# Changes to an antibody Fv against a PAS domain-containing protein

The target was a PAS domain-containing protein from Bacillota.

Target sequence: MSDTEYFDFFKGIVDSEEGPIVICNLDYRIVYANPAANTYYSTVSPLEGKLLESLMDEEMMSKVVMSVEWFKEDKKNNKVYALHDSKHNVDMYILAIRKHNEKLIGFYGRREDRNPDRGRQFDLD

Starting Fv: VH: QVQLQESGPGLVKPSETLSLTCTVSGFSVSDASWHWVRQAPGKGLEWLGVITSEGDTYYNTPFTSRLTISVDTSKNQFSLKLSSVTAADTAVYYCARGTMLYIDHWGQGTLVTVSS VL: EIVLTQSPDFQSVTPKEKVTITCRASQSVYSNLHWYQQKPDQSPKLLIKHASELISGIPSRFSGSGSGTDFTLTINSLEAEDAATYYCQQRLKNRMTFGQGTKLEIK

Co-folded model of the target and the binder:
């Protein structure tokens, strides 16, 4: 499989996620945001190239900075539980991105929806 | 209870290398980030750099070409080397424990004078 | 580089008065600003982390507030032992910087 084919597969996984995914470098600049993220943060979209502070309040930015500095301390430090949104029953996480499980190169935010799926199993409608 | 003690020569000649060691007791050097900060007589605090528990170093910009911070886990120590010193490097040097964001414990400090 | 500018540089104060020291950052540091006390001939000591979180063992007369670029350290009823130099500090990216210091002396 070529490098271009691997890229297409991995990007496809990220883009198919229903939850917003925002990917940042260590200067807190957004390098990629999946379609769900651009919808979720539509007032500041398109997100790519913007500073993360353009879509996060100061409390969240403080948590992001604390998380990234914690990732720098030890390569085993890779995931922070950032907050629980009780209105939507969603947990938010900040996760490290490492090159070959070694050098920290960035981080991303993602959400975990804690609501049960109400649809029928194996329903292709 | 963590204790930090700086040691090294109090007098260093211009152009030579300033070398200090911080001995840590009551805590493992492998479990925190370790800082060096200096204070010229009558002046404010100046951060030099930090070494993480993984051994990665982050140096203040003016010192990137002259500064080396290292850890010796077998002796529970971390150290500072500052090359090509001048009279401007005369200061009290503090070793310190912290996170990457702030410092929570400071050594007593040791005065290093750079003079011919 | 993020520059922290404290005000005032020096203040002569009376015991039991309320004292306010300010720190202004050249750009937002969010809530990642910390305060230290340095008594004469002593090492610095952490008082407050993350703008307002008082460190265990520090008297409750000390408090911190602010976010973004403007921060305040308050001593609500000054005691003689509070005569010291106070520093604010940040490390948002790769550089840790300190304010120039505020020296408090007792009248």
């Amino acid at each position: 499989m070529s490098d271009t084919e691997y890229f297409d597969f991995f990007k496809g996984i990220v883009d198919s996620e229903e939850g917003p995914i925002v990917i940042c470098n260590l200067d807190y600049r957004i390098v990629y945001a999946n379609p769900a993220a651009n919808t979720y943060y539509s007032t500041v979209s398109p997100l790519e190239g913007k500073l993360l502070e353009s879509l996060m309040d100061e409390e969240m930015m403080s948590k992001v900075v604390m998380s990234v500095e914690w990732f720098k301390e030890d390569k085993k430090n890779n995931k922070v539980y950032a907050l629980h949104d009780s209105k939507h029953n969603v947990d938010m996480y900040i996760l490290a991105i490492r090159k070959h499980n070694e050098k920290l190169i960035g981080f991303y935010g993602r959400r975990e929806d804690r609501n049960p799926d109400r649809g029928r199993q194996f329903d292709l409608d | 209870q963590v204790q930090l003690q700086e040691s090294g020569p109090g007098l260093v000649k211009p152009s030579e290398t300033l070398s200090l060691t911080c001995t840590v007791s009551g805590f493992s050097v492998s479990d925190a980030s370790w800082h060096w900060v200096r204070q010229a007589p009558g002046k404010g605090l100046e951060w030099l750099g930090v070494i993480t528990s993984e051994g990665d170093t982050y140096y203040n910009t003016p010192f990137t070409s002259r500064l080396t911070i290292s850890v010796d886990t077998s002796k529970n120590q971390f150290s500072l080397k500052l090359s090509s010193v001048t009279a401007a490097d005369t200061a009290v040097y503090y070793c310190a424990r912290g996170t990457m964001l702030y410092i929570d414990h400071w050594g007593q400090g040791t005065l290093v004078t750079v003079s011919s | 580089e993020i520059v922290l500018t404290q005000s005032p540089d020096f203040q002569s104060v009376t015991p039991k008065e309320k004292v306010t020291i300010t720190c202004r950052a050249s750009q937002s540091v969010y809530s990642n600003l910390h305060w230290y006390q340095q008594k004469p001939d002593q090492s610095p000591k952490l008082l407050i982390k993350h703008a307002s979180e008082l460190i265990s063992g520090i008297p409750s007369r000390f408090s911190g507030s602010g976010s973004g670029t403007d921060f305040t350290l308050t001593i609500n009823s000054l005691e003689a032992e509070d005569a010291a130099t106070y520093y604010c500090q940040q490390r948002l990216k790769n550089r840790m910087t300190f304010g120039q210091g505020t020296k408090l002396e007792i009248k």

The structures and binding effects described here, however plausible, were computed and not measured.

## Light Ser31Leu

The light Ser31Leu variant (numbered sequentially along each chain) was predicted to bind better than the starting design. In CDR-L1, the serine had made only a backbone hydrogen bond to target Ser62. Leucine kept that bond and also rested against target Glu59 and Ser62, so the gain probably came from covering more of the helix surface. This design became the baseline.

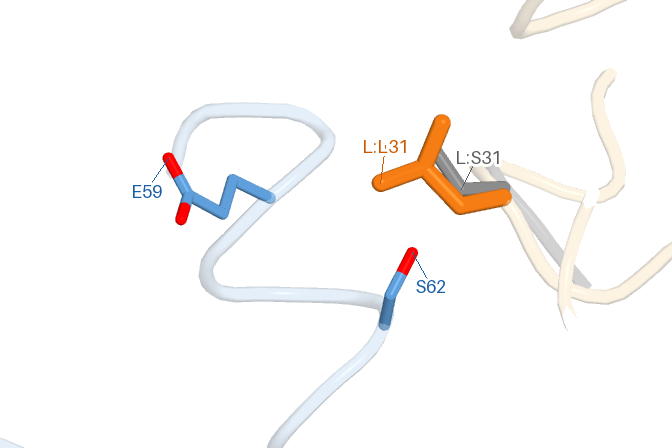
Light Ser31Leu beside target Glu59 and Ser62, with the old side chain in gray, the new one in orange and target residues in blue. In every panel, a dashed line is a polar contact in that particular model; some don't hold up in repeat predictions, and the text doesn't count them.

## Heavy Ser33His

Compared with the baseline, heavy Ser33His produced far looser predicted binding. The CDR-H1 serine had only grazed target Glu73, and histidine could not be placed with confidence. Its ring may have been too bulky for the space. Serine was retained.

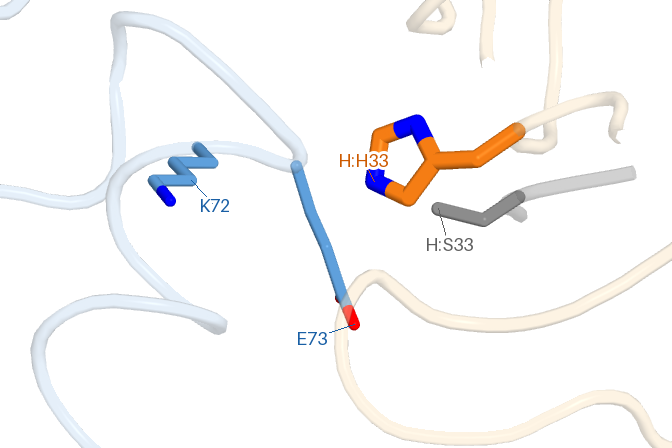
Heavy Ser33His with target Lys72 and Glu73.

## Light Arg91Gly

The light Arg91Gly variant was modelled as binding far less tightly than the baseline. In CDR-L3, arginine had formed a salt bridge with target Glu69, despite lying near the like charge of target Lys72. The variant gave no dependable structure, but losing both the charge pair and the whole side chain was a likely cause. Arginine stayed.

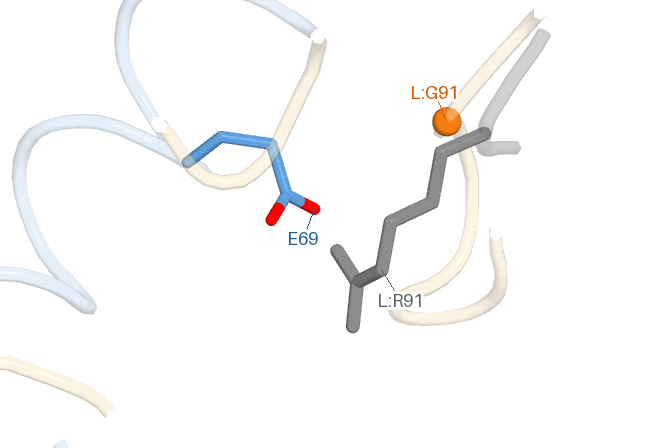
Light Arg91Gly, laid onto the earlier design's pose, with target Glu69.

## Heavy Leu101Lys

For this binder, heavy Leu101Lys severely hindered predicted binding. The CDR-H3 leucine had lain against target Met66 and Glu69, whereas the position of lysine was uncertain. Although a nearby glutamate might seem to invite a positive charge, this site probably needed a nonpolar partner for the methionine, and burying a charge is costly. The change was dropped.

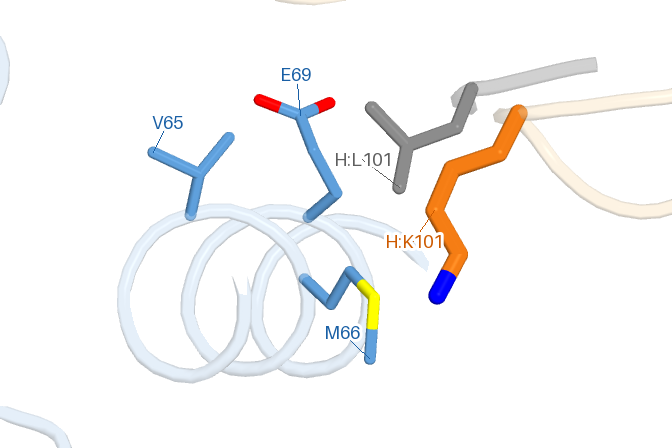
Heavy Leu101Lys with target Val65, Met66 and Glu69.

## Heavy Leu101Phe + light Asn32Tyr

The computed consequence of heavy Leu101Phe + light Asn32Tyr was a large loss in binding. The leucine had contacted target Met66 and Glu69, and the CDR-L1 asparagine target Ser62. Neither replacement could be located reliably. Two aromatic rings may have crowded the same helix, but the loss could not be assigned to either alone. Neither was kept.

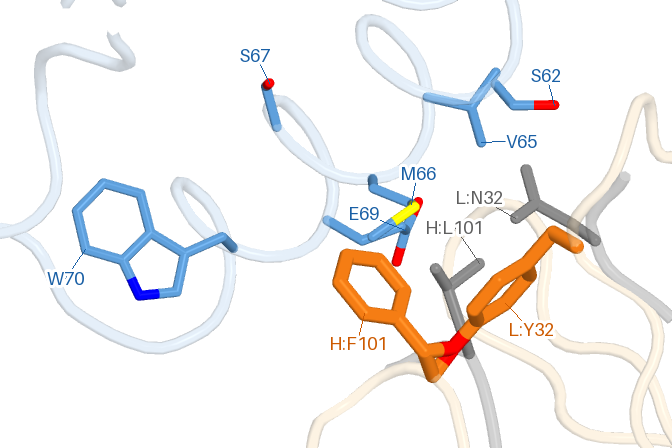
Heavy Leu101Phe + light Asn32Tyr with target Ser62, Val65, Met66, Ser67, Glu69 and Trp70.

## Heavy Ser33Tyr

With heavy Ser33Tyr, the Fv was predicted to bind far worse. The serine's glancing contact with target Glu73 gave way to an uncertain arrangement. Together with the histidine result, this suggested that the position had little room for a ring. The baseline stood.

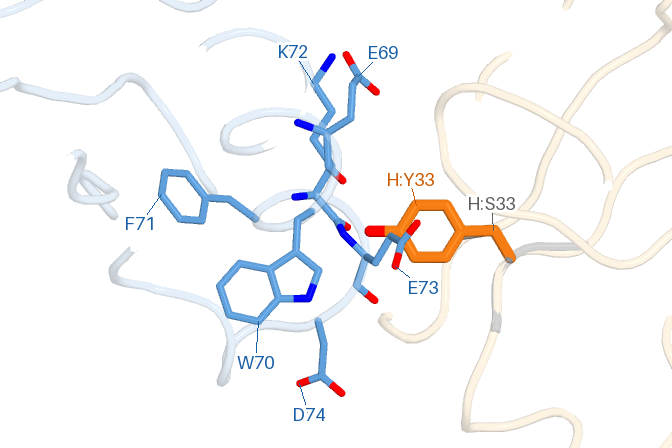
Heavy Ser33Tyr, laid onto the earlier design's pose, with target residues Glu69 through Asp74.

## Heavy Met100Ile

Relative to the baseline, heavy Met100Ile produced much looser modelled binding. This CDR-H3 methionine had packed against target Glu69 and Glu73, and its backbone had hydrogen-bonded to the latter. No trustworthy placement emerged for isoleucine. Although also nonpolar, it is shorter and branches next to the backbone, so it may not have fitted where the flexible methionine did. Methionine was retained.

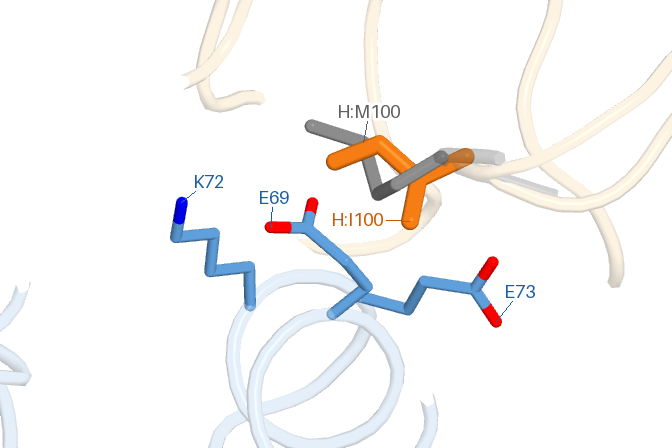
Heavy Met100Ile with target Glu69, Lys72 and Glu73.

## Heavy Glu54Asp

The heavy Glu54Asp variant was expected to bind more tightly than the baseline. In CDR-H2, glutamate had touched target Asp74, bringing two negative charges together. Aspartate remained close to that residue but added a salt bridge to target Lys75, a hydrogen bond to that lysine's backbone, and a backbone-to-backbone hydrogen bond with target Glu73. The shorter acid apparently suited this loop well enough to offset the repulsion. The change was carried forward.

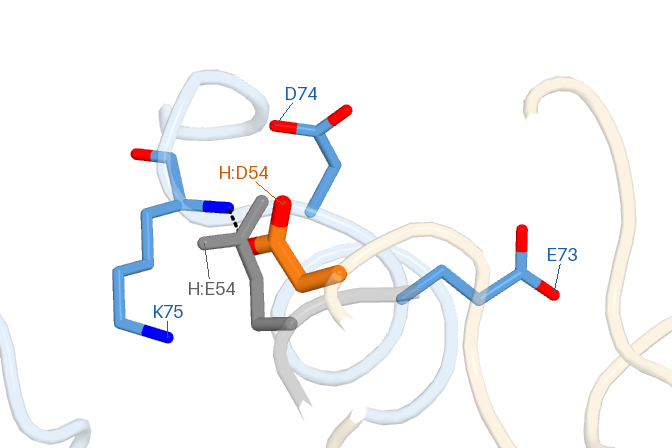
Heavy Glu54Asp with target Glu73, Asp74 and Lys75.

## Light Asn32Val

Light Asn32Val helped predicted binding. Asparagine had contacted target Ser62 alone, while valine reached target Val65 as well. Elsewhere, heavy Met100 gained packing against target Lys72, and light Arg91 against target Glu69. A small hydrocarbon was probably a better neighbour for the target's valine than a polar amide had been. This design became the baseline.

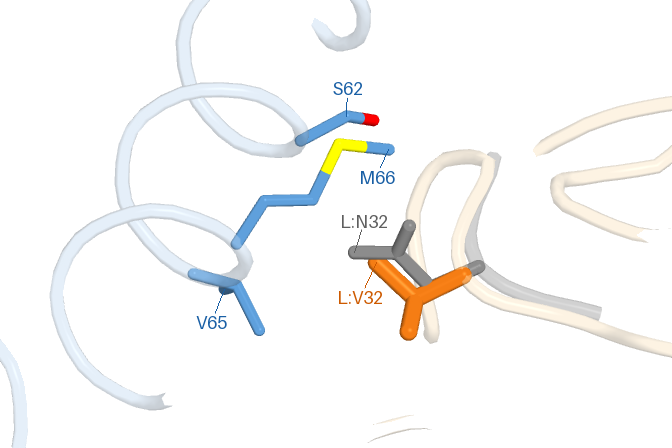
Light Asn32Val with target Ser62, Val65 and Met66.

## Heavy Ser53Gly

Heavy Ser53Gly made no appreciable difference to computed binding. The CDR-H2 serine had hydrogen-bonded to the backbone of target Glu73, which glycine merely brushed. That bond seemed to contribute little, perhaps because water could replace it. The baseline kept serine.

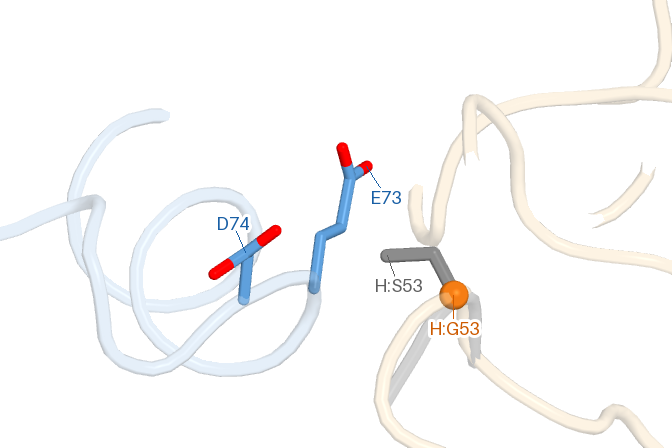
Heavy Ser53Gly with target Glu73 and Asp74.

## Heavy Ser33Val + heavy Ser53Lys

The heavy Ser33Val + heavy Ser53Lys variant was predicted to bind better. Valine turned the marginal contact of heavy Ser33 with target Glu73 into packing. At heavy position 53, the hydrogen bond to target Glu73 now ran between backbones, and lysine lay against target Asp74. Heavy Asp54 also gained packing against target Lys75, while light Tyr30 lost contact with target Glu58.

Valine may have filled a gap too small for a ring, and lysine may have suited the acidic surroundings, although it formed no salt bridge. Their contributions could not be separated, and both entered the baseline.

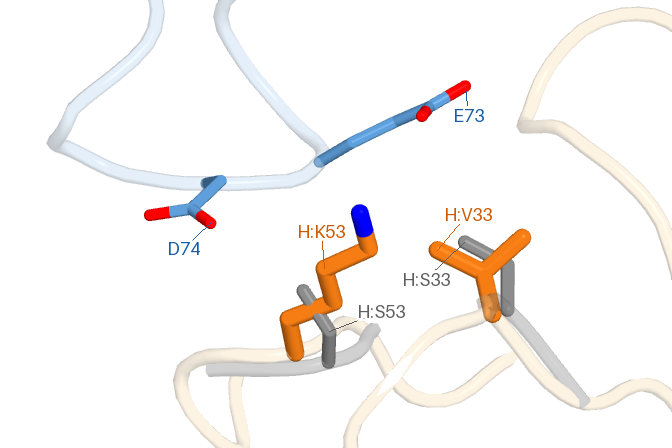
Heavy Ser33Val + heavy Ser53Lys with target Glu73 and Asp74.

## Light Leu92Ile

Set against the baseline, light Leu92Ile produced roughly equivalent predicted binding. Both side chains touched target Val65 from CDR-L3. Isoleucine added a backbone hydrogen bond to target Tyr28, but light Asn94 lost its hydrogen bond to target Lys72. The two effects may have cancelled, and leucine stayed.

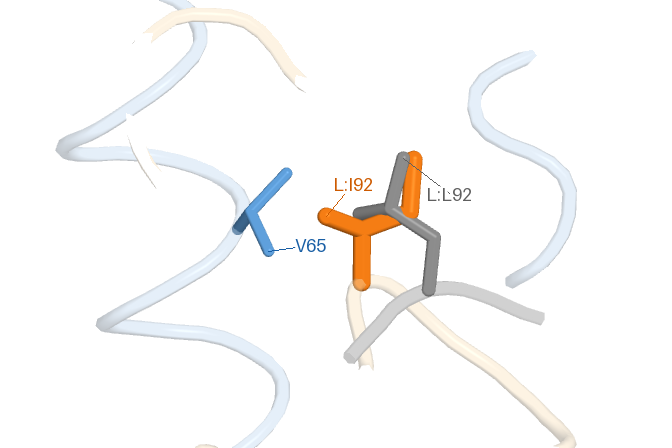
Light Leu92Ile with target Val65.

## Heavy Tyr58Ile

The heavy Tyr58Ile variant was modelled as binding about as tightly as the baseline. The CDR-H2 tyrosine had leaned on target Lys72, whereas isoleucine made no consistent contact with the target. The ring's packing therefore appeared dispensable. The change was not adopted.

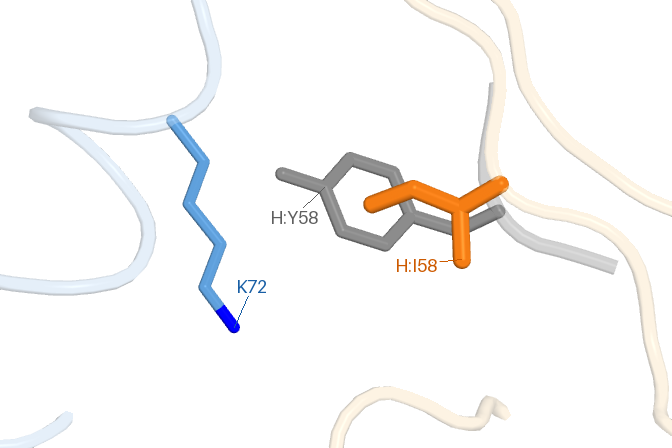
Heavy Tyr58Ile with target Lys72.

## Light Val32Leu

For this binder, light Val32Leu helped computed binding. Leucine preserved the contacts with target Ser62 and Val65 and extended to target Met66, plausibly covering the nonpolar patch more fully.

Its neighbours shifted too. Light Tyr30 regained target Glu58, and light Leu31 packed against target Glu59 in place of Ser62. Light Leu92 lost contact with target Val65, and light Arg91 no longer lay close to target Lys72, which may have eased repulsion. This design became the baseline.

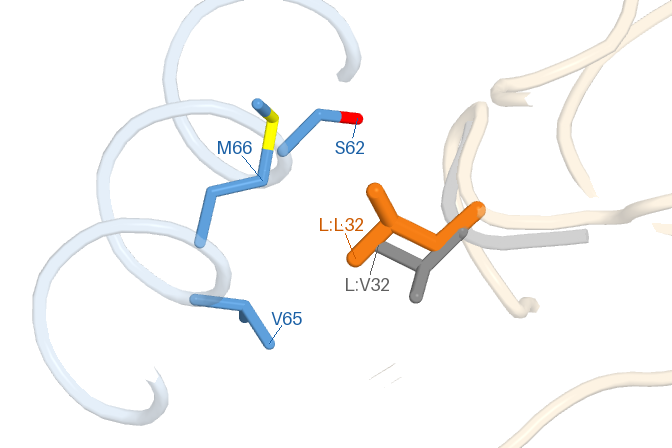
Light Val32Leu with target Ser62, Val65 and Met66.

## Light Tyr30His + light Arg91Leu

The predicted consequence of light Tyr30His + light Arg91Leu was a loss in binding. The CDR-L1 tyrosine had hydrogen-bonded to target Glu53 and spanned target Glu58, Met61, Ser62 and Val65. Histidine bonded to target Glu58 instead and no longer reached target Val65. Leucine touched target Glu69 but could not replace the arginine's salt bridge.

The light framework residues Ser67 and Gly68 lost their hydrogen bonds to target Glu58, while light Ser28 gained one. Light Leu31 and Leu92 recovered packing against target Ser62 and Val65, respectively. The smaller ring, the missing charge pair or both could have explained the result. Neither change was kept.

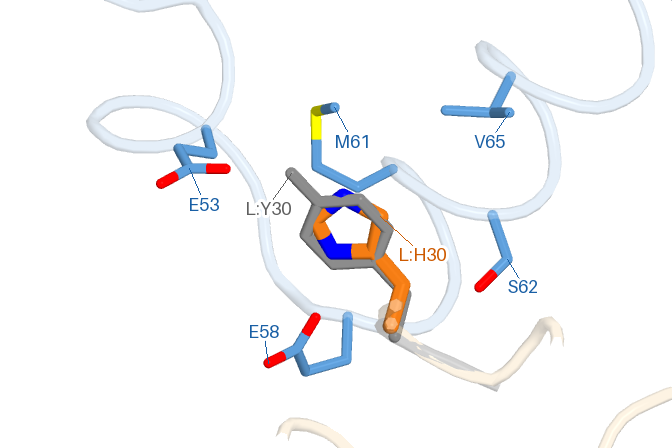
Light Tyr30His with target Glu53, Glu58, Met61, Ser62 and Val65.

## Heavy Ser33Val + Ser53Lys + Glu54Asp with light Ser31Leu + Asn32Leu

The best design overall combined these five changes. It was predicted to bind far better than the starting Fv, and its interface was modelled with confidence.

Final Fv: VH: QVQLQESGPGLVKPSETLSLTCTVSGFSVSDAVWHWVRQAPGKGLEWLGVITKDGDTYYNTPFTSRLTISVDTSKNQFSLKLSSVTAADTAVYYCARGTMLYIDHWGQGTLVTVSS VL: EIVLTQSPDFQSVTPKEKVTITCRASQSVYLLLHWYQQKPDQSPKLLIKHASELISGIPSRFSGSGSGTDFTLTINSLEAEDAATYYCQQRLKNRMTFGQGTKLEIK

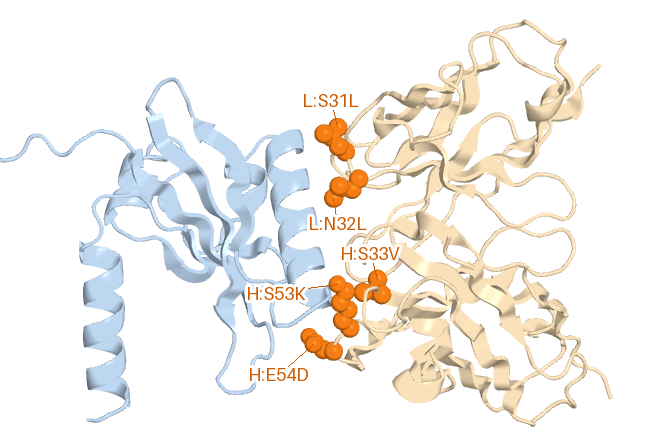
The whole final complex, with the target in pale blue, the binder in pale orange and side chains that differ from the start as orange spheres.

## What the predictions favored

Along the target's helical surface from Glu58 to Glu69, the predictions favored leucines at light 31, light 32 and heavy 101, the last two meeting target Met66. Beside them, the best design retained the broad ring of light Tyr30 and the positive charge of light Arg91, paired with target Glu69. Of those two, only the arginine had been tested alone.

Around target Glu73 and the following loop, the predictions favored a flexible methionine at heavy 100, a short acid at heavy 54, and a compact valine at heavy 33 together with lysine at heavy 53. Packing and backbone hydrogen bonds seemed to carry this region, since the salt bridge from heavy Asp54 to target Lys75 was absent from the final model. The changes tried at heavy 58 and light 92 mattered little.

The predictions disfavored rings at heavy 33, isoleucine at heavy 100, lysine at heavy 101, simultaneous aromatic residues at heavy 101 and light 32, and both designs that lacked light Arg91. On the whole, they rewarded moderately sized nonpolar side chains that extended existing contacts while leaving the salt bridge to target Glu69 intact.